# Reading a nanobody interface on a bacterial endonuclease

The target is a bacterial endonuclease, or possibly one domain of it, and the binder is a 124-residue nanobody. All structures and binding outcomes here are computational estimates, and none has been measured.

Target sequence: MKPWYVYILRCADDTLYTGITNDLEMRLRTHAEGRGAKYTRGRLPVELLYREQATSRGEATRREMAIKRLPRQGKLALVGGQGG

Starting nanobody: QVQLQESGGGLVQPGGSLRLSCAASGRTENIILMGWFRQAPGKGREFVASIFLLSGKADYTDSVKGRFTISRDNAKNTMYLQMNNLKPEDTATYYCARLRVTPGPYTESHASHWGQGTQVTVSS

Computed backbone of the complex, before any changes:
């Protein structure tokens, strides 16, 4: 069983993209090949800034929505608070 | 932020073996792809091998396929390069790098962080 992740990418124009996946490496490769979200296809290359594991797709979706509502400073605070 | 430290270089006879290590420290939780590059005197840094840390999926430049093996120990935040059947043309400074995930082939411009390098010399 693959864990679900919520993640944040930094795009080439320094904007932030939030998504979910149960295969983070494959999803990053898909973005890099220009076959990801429309938003990121015009803003390559992208770089992973943040990931968090979720217990289910549903939890990942709820976290994705919550993170997307944060202003840029809020997303960056989440990235800076990562660790351990 | 992220620090990379290579070790394991040295002088070896042709046909010999070495194992390089790259220890990552600092904020390592978002490292997904790492690799090895090498630089011979008077030349640029060239890609040698890469590895995705979660799956272990690896890629190699053609000249080292079948001789070099990249691996990792995620518990130790350490990547390895096992180099067998070494040849004089493998002589170089070897650098570990954190790589951005991009379509291949990888070049030095795709690295976001570098180690300090470790010397490998293959000479009789």
């Amino acid at each position: 069983m693959k864990p679900w992740y919520v993640y944040i990418l930094r795009c080439a124009d320094d904007t932030l993209y939030t998504g979910i996946t149960n295969d983070l490496e494959m999803r990053l490769r898909t973005h890099a090949e220009g076959r990801g979200a429309k938003y990121t296809r015009g803003r390559l290359p992208v770089e992973l800034l943040y990931r968090e594991q979720a217990t289910s797709r549903g939890e990942a979706t709820r976290r994705e929505m919550a993170i997307k509502r944060l202003p840029r400073q809020g997303k960056l605070a989440l990235v800076g608070g990562q660790g351990g | 932020q992220v620090q990379l430290q290579e070790s394991g270089g040295g002088l070896v006879q042709p046909g010999g073996s070495l194992r390089l290590s790259c220890a990552a420290s600092g904020r390592t939780e978002n490292i997904i792809l790492m690799g090895w590059f090498r630089q011979a005197p008077g030349k640029g840094r060239e890609f040698v091998a890469s590895i995705f840390l979660l799956s272990g999926k690896a890629d190699y430049t053609d000249s080292v396929k079948g001789r070099f093996t990249i691996s990792r120990d995620n518990a130790k935040n350490t990547m390895y390069l096992q180099m067998n059947n070494l040849k004089p043309e493998d002589t170089a400074t070897y650098y570990c790098a954190r790589l951005r995930v991009t379509p291949g082939p990888y070049t030095e411009s795709h690295a976001s962080h570098w180690g300090q390098g470790t010397q490998v010399t293959v000479s009789s």

Residues are numbered sequentially along each chain, without an antibody numbering scheme.

The starting design sits against a target helix and a neighboring strand, using its three binding loops, the CDRs. In CDR1, Ile32 rests on target Leu24, Leu28 and Leu48, while the binder's Arg27, Glu29 and Asn30 hydrogen-bond to the strand and the target's C-terminal end. In CDR2, Phe52, Leu54 and Ser55 surround target Glu25. In CDR3, Val101 lies against target Leu28 and Arg29, and Pro103 against target Ala32 and Glu33.

Each design is made from the running best and compared with it, beginning with this one.

## Phe52 to Ser

What happens when this aromatic CDR2 residue becomes a small, polar serine?

Prediction: The edit is strongly disfavored by the calculation. The original ring lies against target Glu25, and with serine the model cannot place the nanobody reliably. Serine is probably too short to cover that surface.

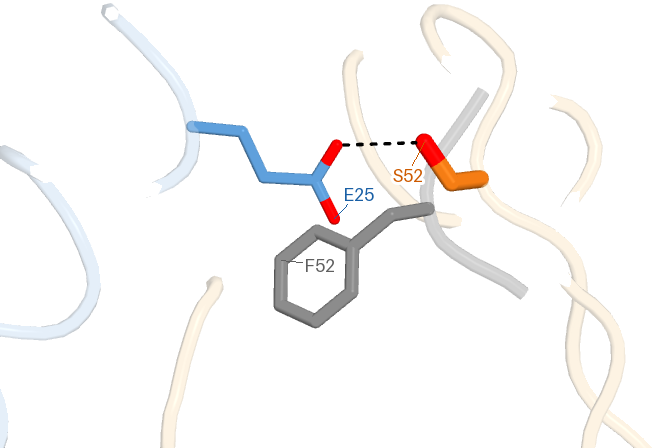
Phe52 to Ser near target Glu25, with the old side chain in gray, the new one in orange and target residues in blue. Only one of the repeated predictions is pictured each time, with dashes for its possible hydrogen bonds; a bond that most other predictions lack is treated as absent in the text.

## Phe52 to Lys

How does a long, positively charged lysine fare at the same position?

Prediction: It comes out far behind in the prediction. Lysine could in principle pair with target Glu25, yet no dependable binding arrangement emerges. An opposite charge apparently cannot replace the ring's packing.

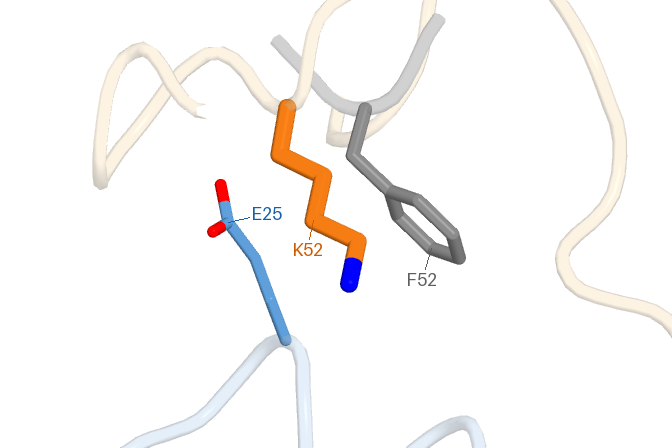
Phe52 to Lys beside target Glu25.

## Ser55 to Met

What follows from exchanging this CDR2 serine for methionine?

Prediction: The design is much less likely to bind, by the model. Ser55 hydrogen-bonds to target Glu25 through both backbone and side chain, whereas the methionine version has no well-defined placement. Losing the hydroxyl, adding bulk, or both could be responsible.

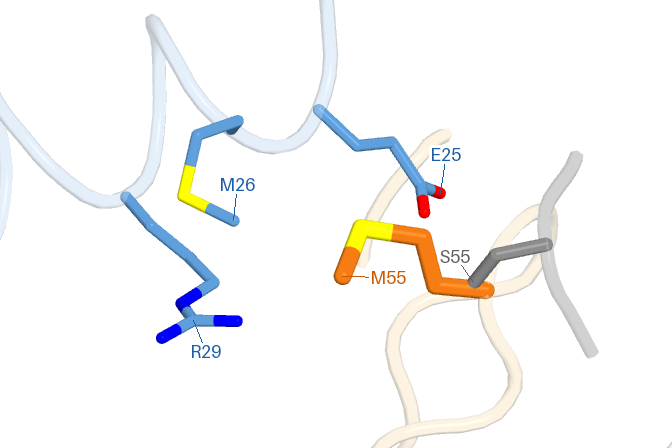
Ser55 to Met with target Glu25, Met26 and Arg29.

## Arg98 to Asn

What is the effect of a shorter, uncharged residue at this CDR3 position?

Prediction: The edit is predicted to be deleterious. Arg98 only grazes target Glu47 and Leu48, and asparagine makes no lasting contact, although binder Ile32 now touches target Glu25. A positive charge near Glu47 may help even without close pairing.

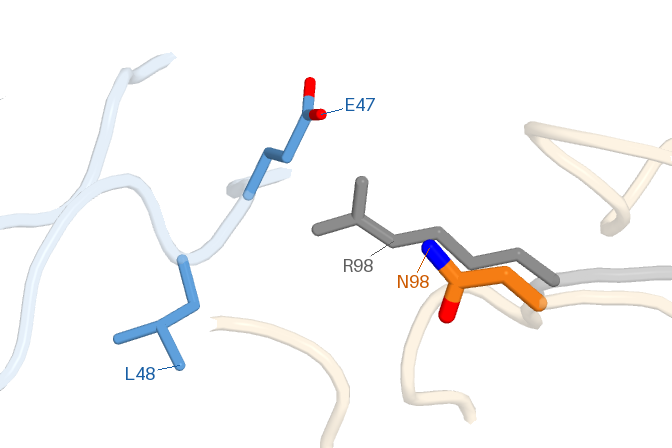
Arg98 to Asn near target Glu47 and Leu48.

## Ile32 to Thr

How does the binder respond when this CDR1 isoleucine becomes threonine?

Prediction: The edit is computed to be highly unfavorable. Isoleucine sits on the hydrophobic patch of target Leu24, Leu28 and Leu48, and with threonine the complex becomes uncertain. Threonine keeps the branching, but its smaller size and hydroxyl probably suit those leucines poorly.

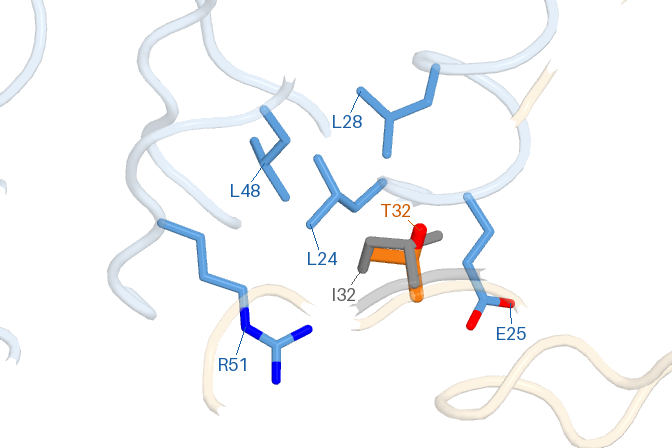
Ile32 to Thr with target Leu24, Leu28 and Leu48.

## Asn30 to Asp

What does turning this CDR1 amide into an acid do?

Prediction: The calculation strongly disfavors it. Asn30 rests on target Leu48 and hydrogen-bonds to Gln82 and the Leu49 backbone, while aspartate yields no trustworthy placement. The shapes are similar, so the likely cost is partly burying a negative charge against the strand.

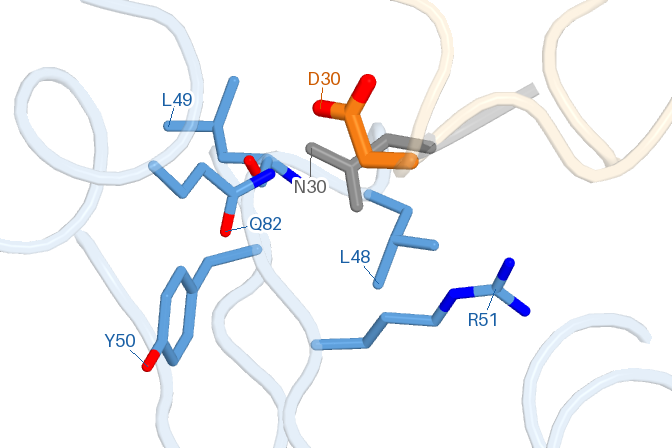
Asn30 to Asp with target Leu48, Leu49 and Gln82.

## Ile32 to Leu and Leu54 to Arg

How does a leucine in CDR1 combine with an arginine in CDR2?

Prediction: The pair falls far behind in the prediction, and its position on the target is unresolved. One edit reshapes the side chain on the target's leucine patch, and the other replaces a leucine that packs and backbone-bonds against target Glu25. Their effects cannot be separated.

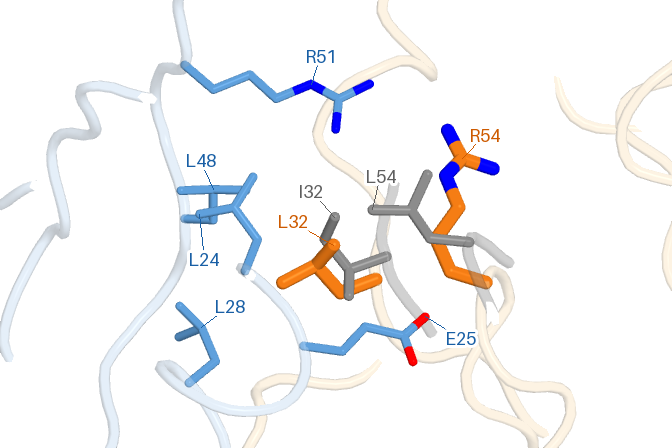
Ile32 to Leu and Leu54 to Arg with target Leu24, Glu25, Leu28 and Leu48.

## Phe52 to Leu

What happens with an aliphatic side chain in place of the CDR2 ring?

Prediction: The edit is computed to be unfavorable, though less so than serine or lysine. Leucine still lies against target Glu25, and binder Glu29 gains a hydrogen bond to the target Gly83 backbone. Hydrophobic bulk seems to preserve the arrangement without matching the ring's fit.

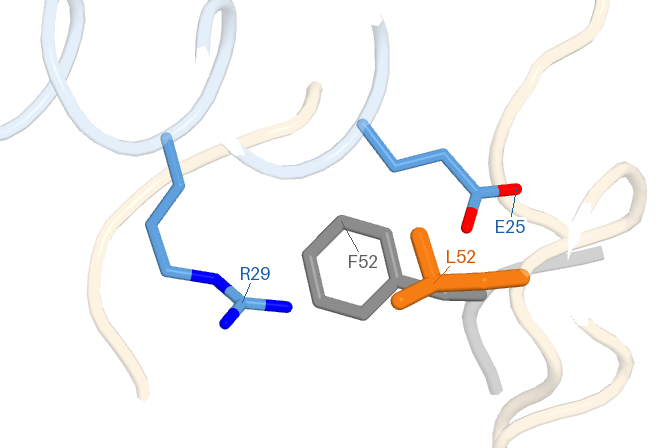
Phe52 to Leu with target Glu25 and Arg29.

## Phe52 to Met

How does flexible methionine compare with phenylalanine here?

Prediction: This design is less likely to bind, by the model. Methionine also keeps the contact with target Glu25. Together, the four replacements suggest that the position needs nonpolar bulk and prefers a broad, flat ring.

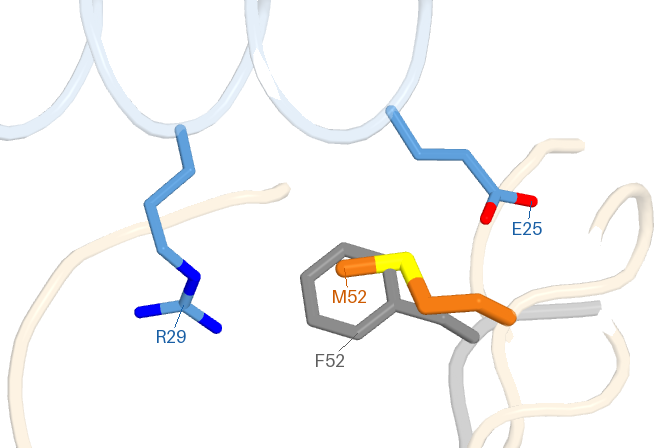
Phe52 to Met with target Glu25 and Arg29.

## Asn30 to Ser and Pro103 to Val

What results from these simultaneous CDR1 and CDR3 edits?

Prediction: The combination is predicted to be about neutral, and the starting design remains the running best. Ser30 gives up asparagine's hydrogen bonds and touches target Leu49 in place of Leu48. Val103 keeps target Glu33 but loses Ala32. New contacts elsewhere, including a backbone hydrogen bond from binder Ile31 to target Arg51, may compensate.

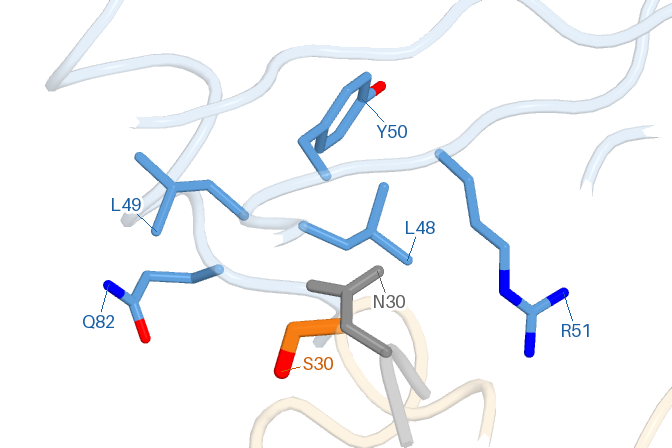
Asn30 to Ser with target Leu48, Leu49 and Gln82.

## Pro103 to Gly

What happens when a rigid CDR3 proline becomes glycine?

Prediction: The edit is favored by the calculation and is carried forward in the running best. Proline's packing on target Ala32 and Glu33 gives way to a backbone-to-backbone hydrogen bond with Ala32. Glycine's flexibility and free backbone NH may let the loop settle more closely. Binder Arg98 also gains a salt bridge with target Glu47, Arg100 meets target Pro45, and Val101 pairs backbones with target Val46.

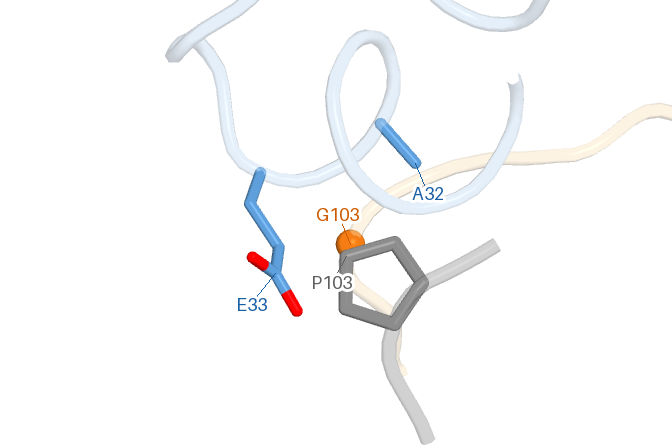
Pro103 to Gly with target Ala32 and Glu33.

## Lys57 to Asp

What does reversing this CDR2 charge do?

Prediction: The edit is predicted to be beneficial, and this design becomes the running best. Lysine has no persistent target contact, whereas aspartate forms a salt bridge with target Arg29. That attraction appears to outweigh its closeness to negatively charged target Glu25.

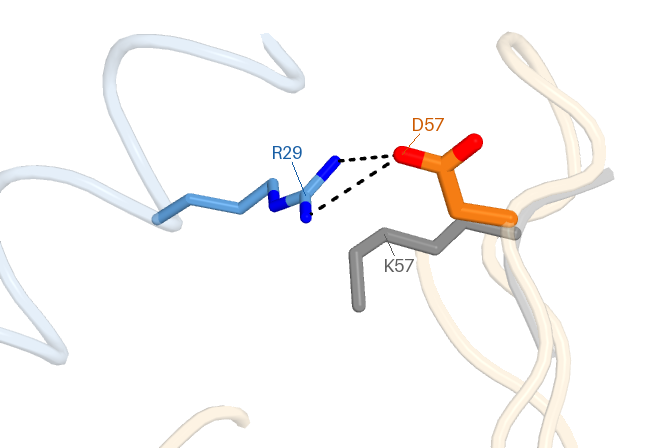
Lys57 to Asp beside target Arg29.

## Thr102 to Leu

How does a larger, nonpolar residue fare at this CDR3 position?

Prediction: It is computed to be very unfavorable. Threonine sits against target Pro45, while leucine only brushes Pro45 and Ala32. Binder Arg98 loses its salt bridge to target Glu47, and binder Asn30 leaves target Leu48, suggesting that the added bulk unsettles the wider interface.

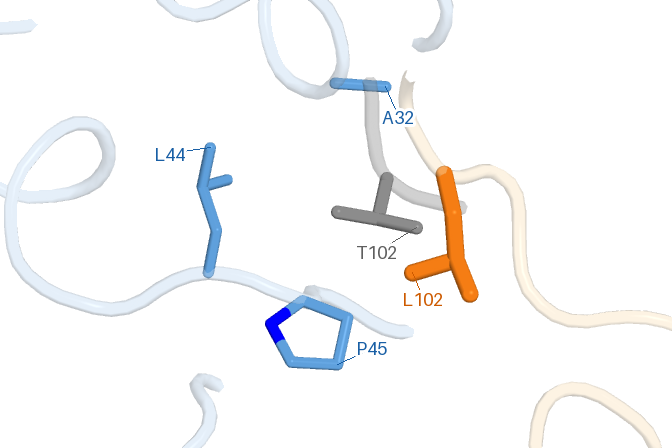
Thr102 to Leu with target Ala32, Leu44 and Pro45.

## Asp57 to Thr

What happens when this CDR2 position carries no charge?

Prediction: The design comes out behind in the prediction. Threonine touches target Arg29 and avoids the like charge near Glu25, but cannot form the salt bridge. With the lysine comparison, this points to negative charge as the useful feature.

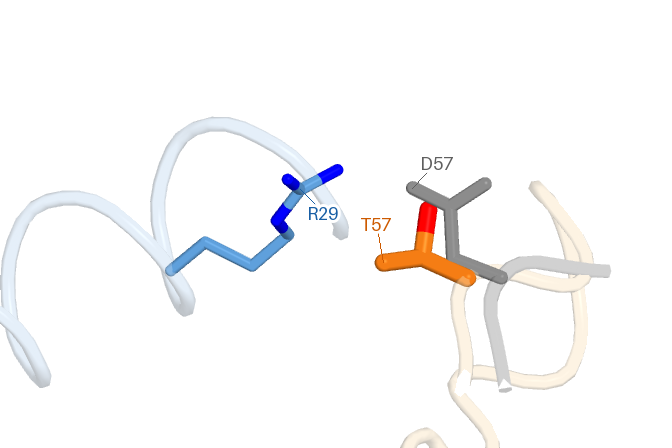
Asp57 to Thr beside target Arg29.

## Arg27 to Asn

What is the effect of replacing this CDR1 arginine with asparagine?

Prediction: The edit is heavily disfavored by the calculation. In the running best, Arg27 only skims the target's C-terminal end, and asparagine settles against target Gly83. Binder Asn30 gains a hydrogen bond to the target Arg51 backbone but leaves Leu48, and binder Ile32 leaves target Glu25. These changes do not clearly explain so large a drop.

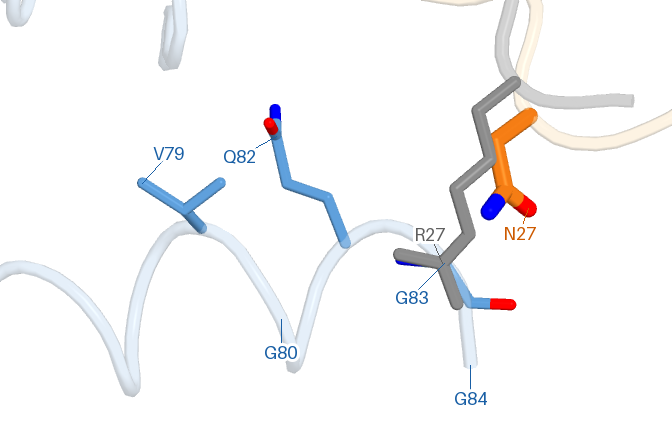
Arg27 to Asn with target Val79, Gly80, Gln82 and Gly83.

## Glu29 to Gln and Val101 to Asn

How do amide side chains at these CDR1 and CDR3 positions fare together?

Prediction: The design is far less likely to bind, by the model. Binder Gln29 keeps the backbone hydrogen bond to target Arg51. Asn101 abandons target Leu28 and Val46 for Arg29 and the Glu25 backbone. The nanobody shifts, and its Asp57 and Arg98 salt bridges disappear. A polar residue beside target Leu28 is a plausible cause, but neither edit is tested alone.

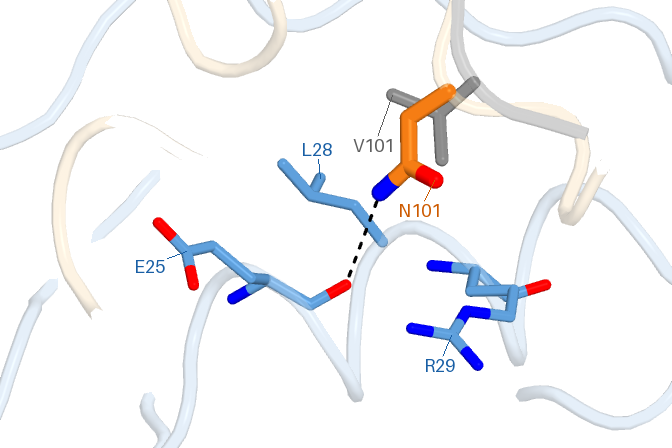
Val101 to Asn with target Glu25, Leu28 and Arg29, the old binder overlaid on the new pose.

## Asn30 to Val and Val101 to Leu

What follows from valine in CDR1 together with leucine in CDR3?

Prediction: The pair is computed to be favorable, and both edits join the running best. Val30 trades asparagine's Tyr50 contact and Leu49 hydrogen bond for packing on target Leu48 and Leu49. Leu101 keeps the contact with target Leu28 and the backbone pairing with Val46, while binder Arg27 now bonds to the target Leu49 backbone. Better hydrophobic coverage may explain the gain, though neither edit can be credited alone.

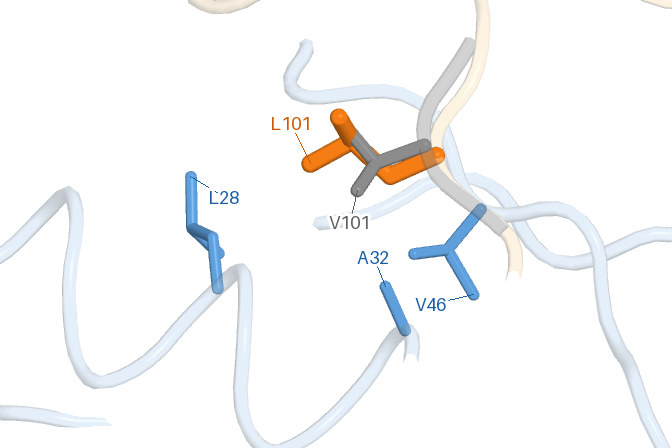
Val101 to Leu with target Leu28, Ala32 and Val46.

## Glu29 to Arg

What does reversing this CDR1 charge do?

Prediction: The calculation is essentially indifferent, so the running best keeps glutamate. The backbone hydrogen bond to target Arg51 survives. The new arginine brings a like charge near Arg51 but also touches and hydrogen-bonds to target Gly84, and these effects may cancel.

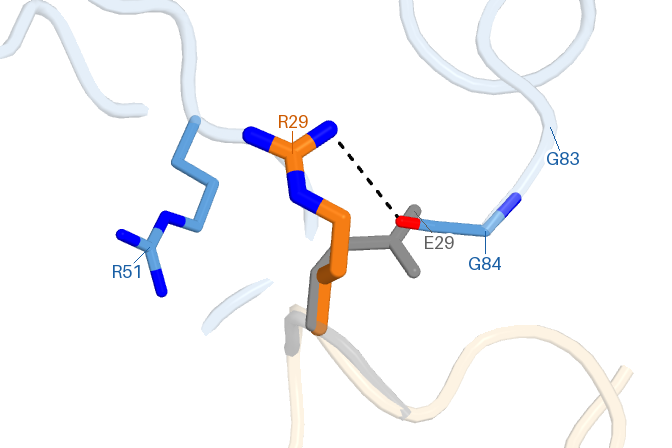
Glu29 to Arg with target Arg51, Gly83 and Gly84.

## The overall best design

The best design carries Asn30 to Val, Lys57 to Asp, Val101 to Leu and Pro103 to Gly. It comes out far ahead of the start in the prediction, with a confidently modelled interface.

Final nanobody: QVQLQESGGGLVQPGGSLRLSCAASGRTEVIILMGWFRQAPGKGREFVASIFLLSGDADYTDSVKGRFTISRDNAKNTMYLQMNNLKPEDTATYYCARLRLTGGPYTESHASHWGQGTQVTVSS

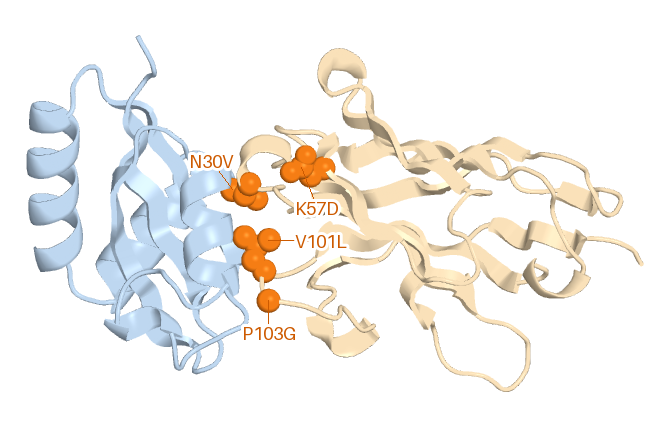
The whole final complex, with the target in pale blue, the binder in pale orange and side chains that differ from the start as orange spheres.

## What this target wants from a binder

The predictions favor nonpolar side chains over target Leu28, Leu48 and Leu49, supplied by binder Ile32 and by Val30 and Leu101, which are supported only as a pair. Around target Glu25, they favor the Phe52 ring and the small hydrogen-bonding Ser55, with Leu54 alongside.

They also favor complementary charges: binder Asp57 facing target Arg29, and binder Arg98 facing target Glu47, which Arg100 also reaches in the final model. In CDR3, compact Thr102 suits target Pro45, and Gly103 allows backbone bonding to target Ala32. Binder Arg27 is worth keeping, for less clear reasons, while binder position 29 holds the strand through its backbone and tolerates either charge.

The calculations argue against an acid at binder position 30, a smaller polar residue at 32, removing the ring at 52, extra bulk at 55 or 102, and shortening the arginines at 27 or 98 to asparagine.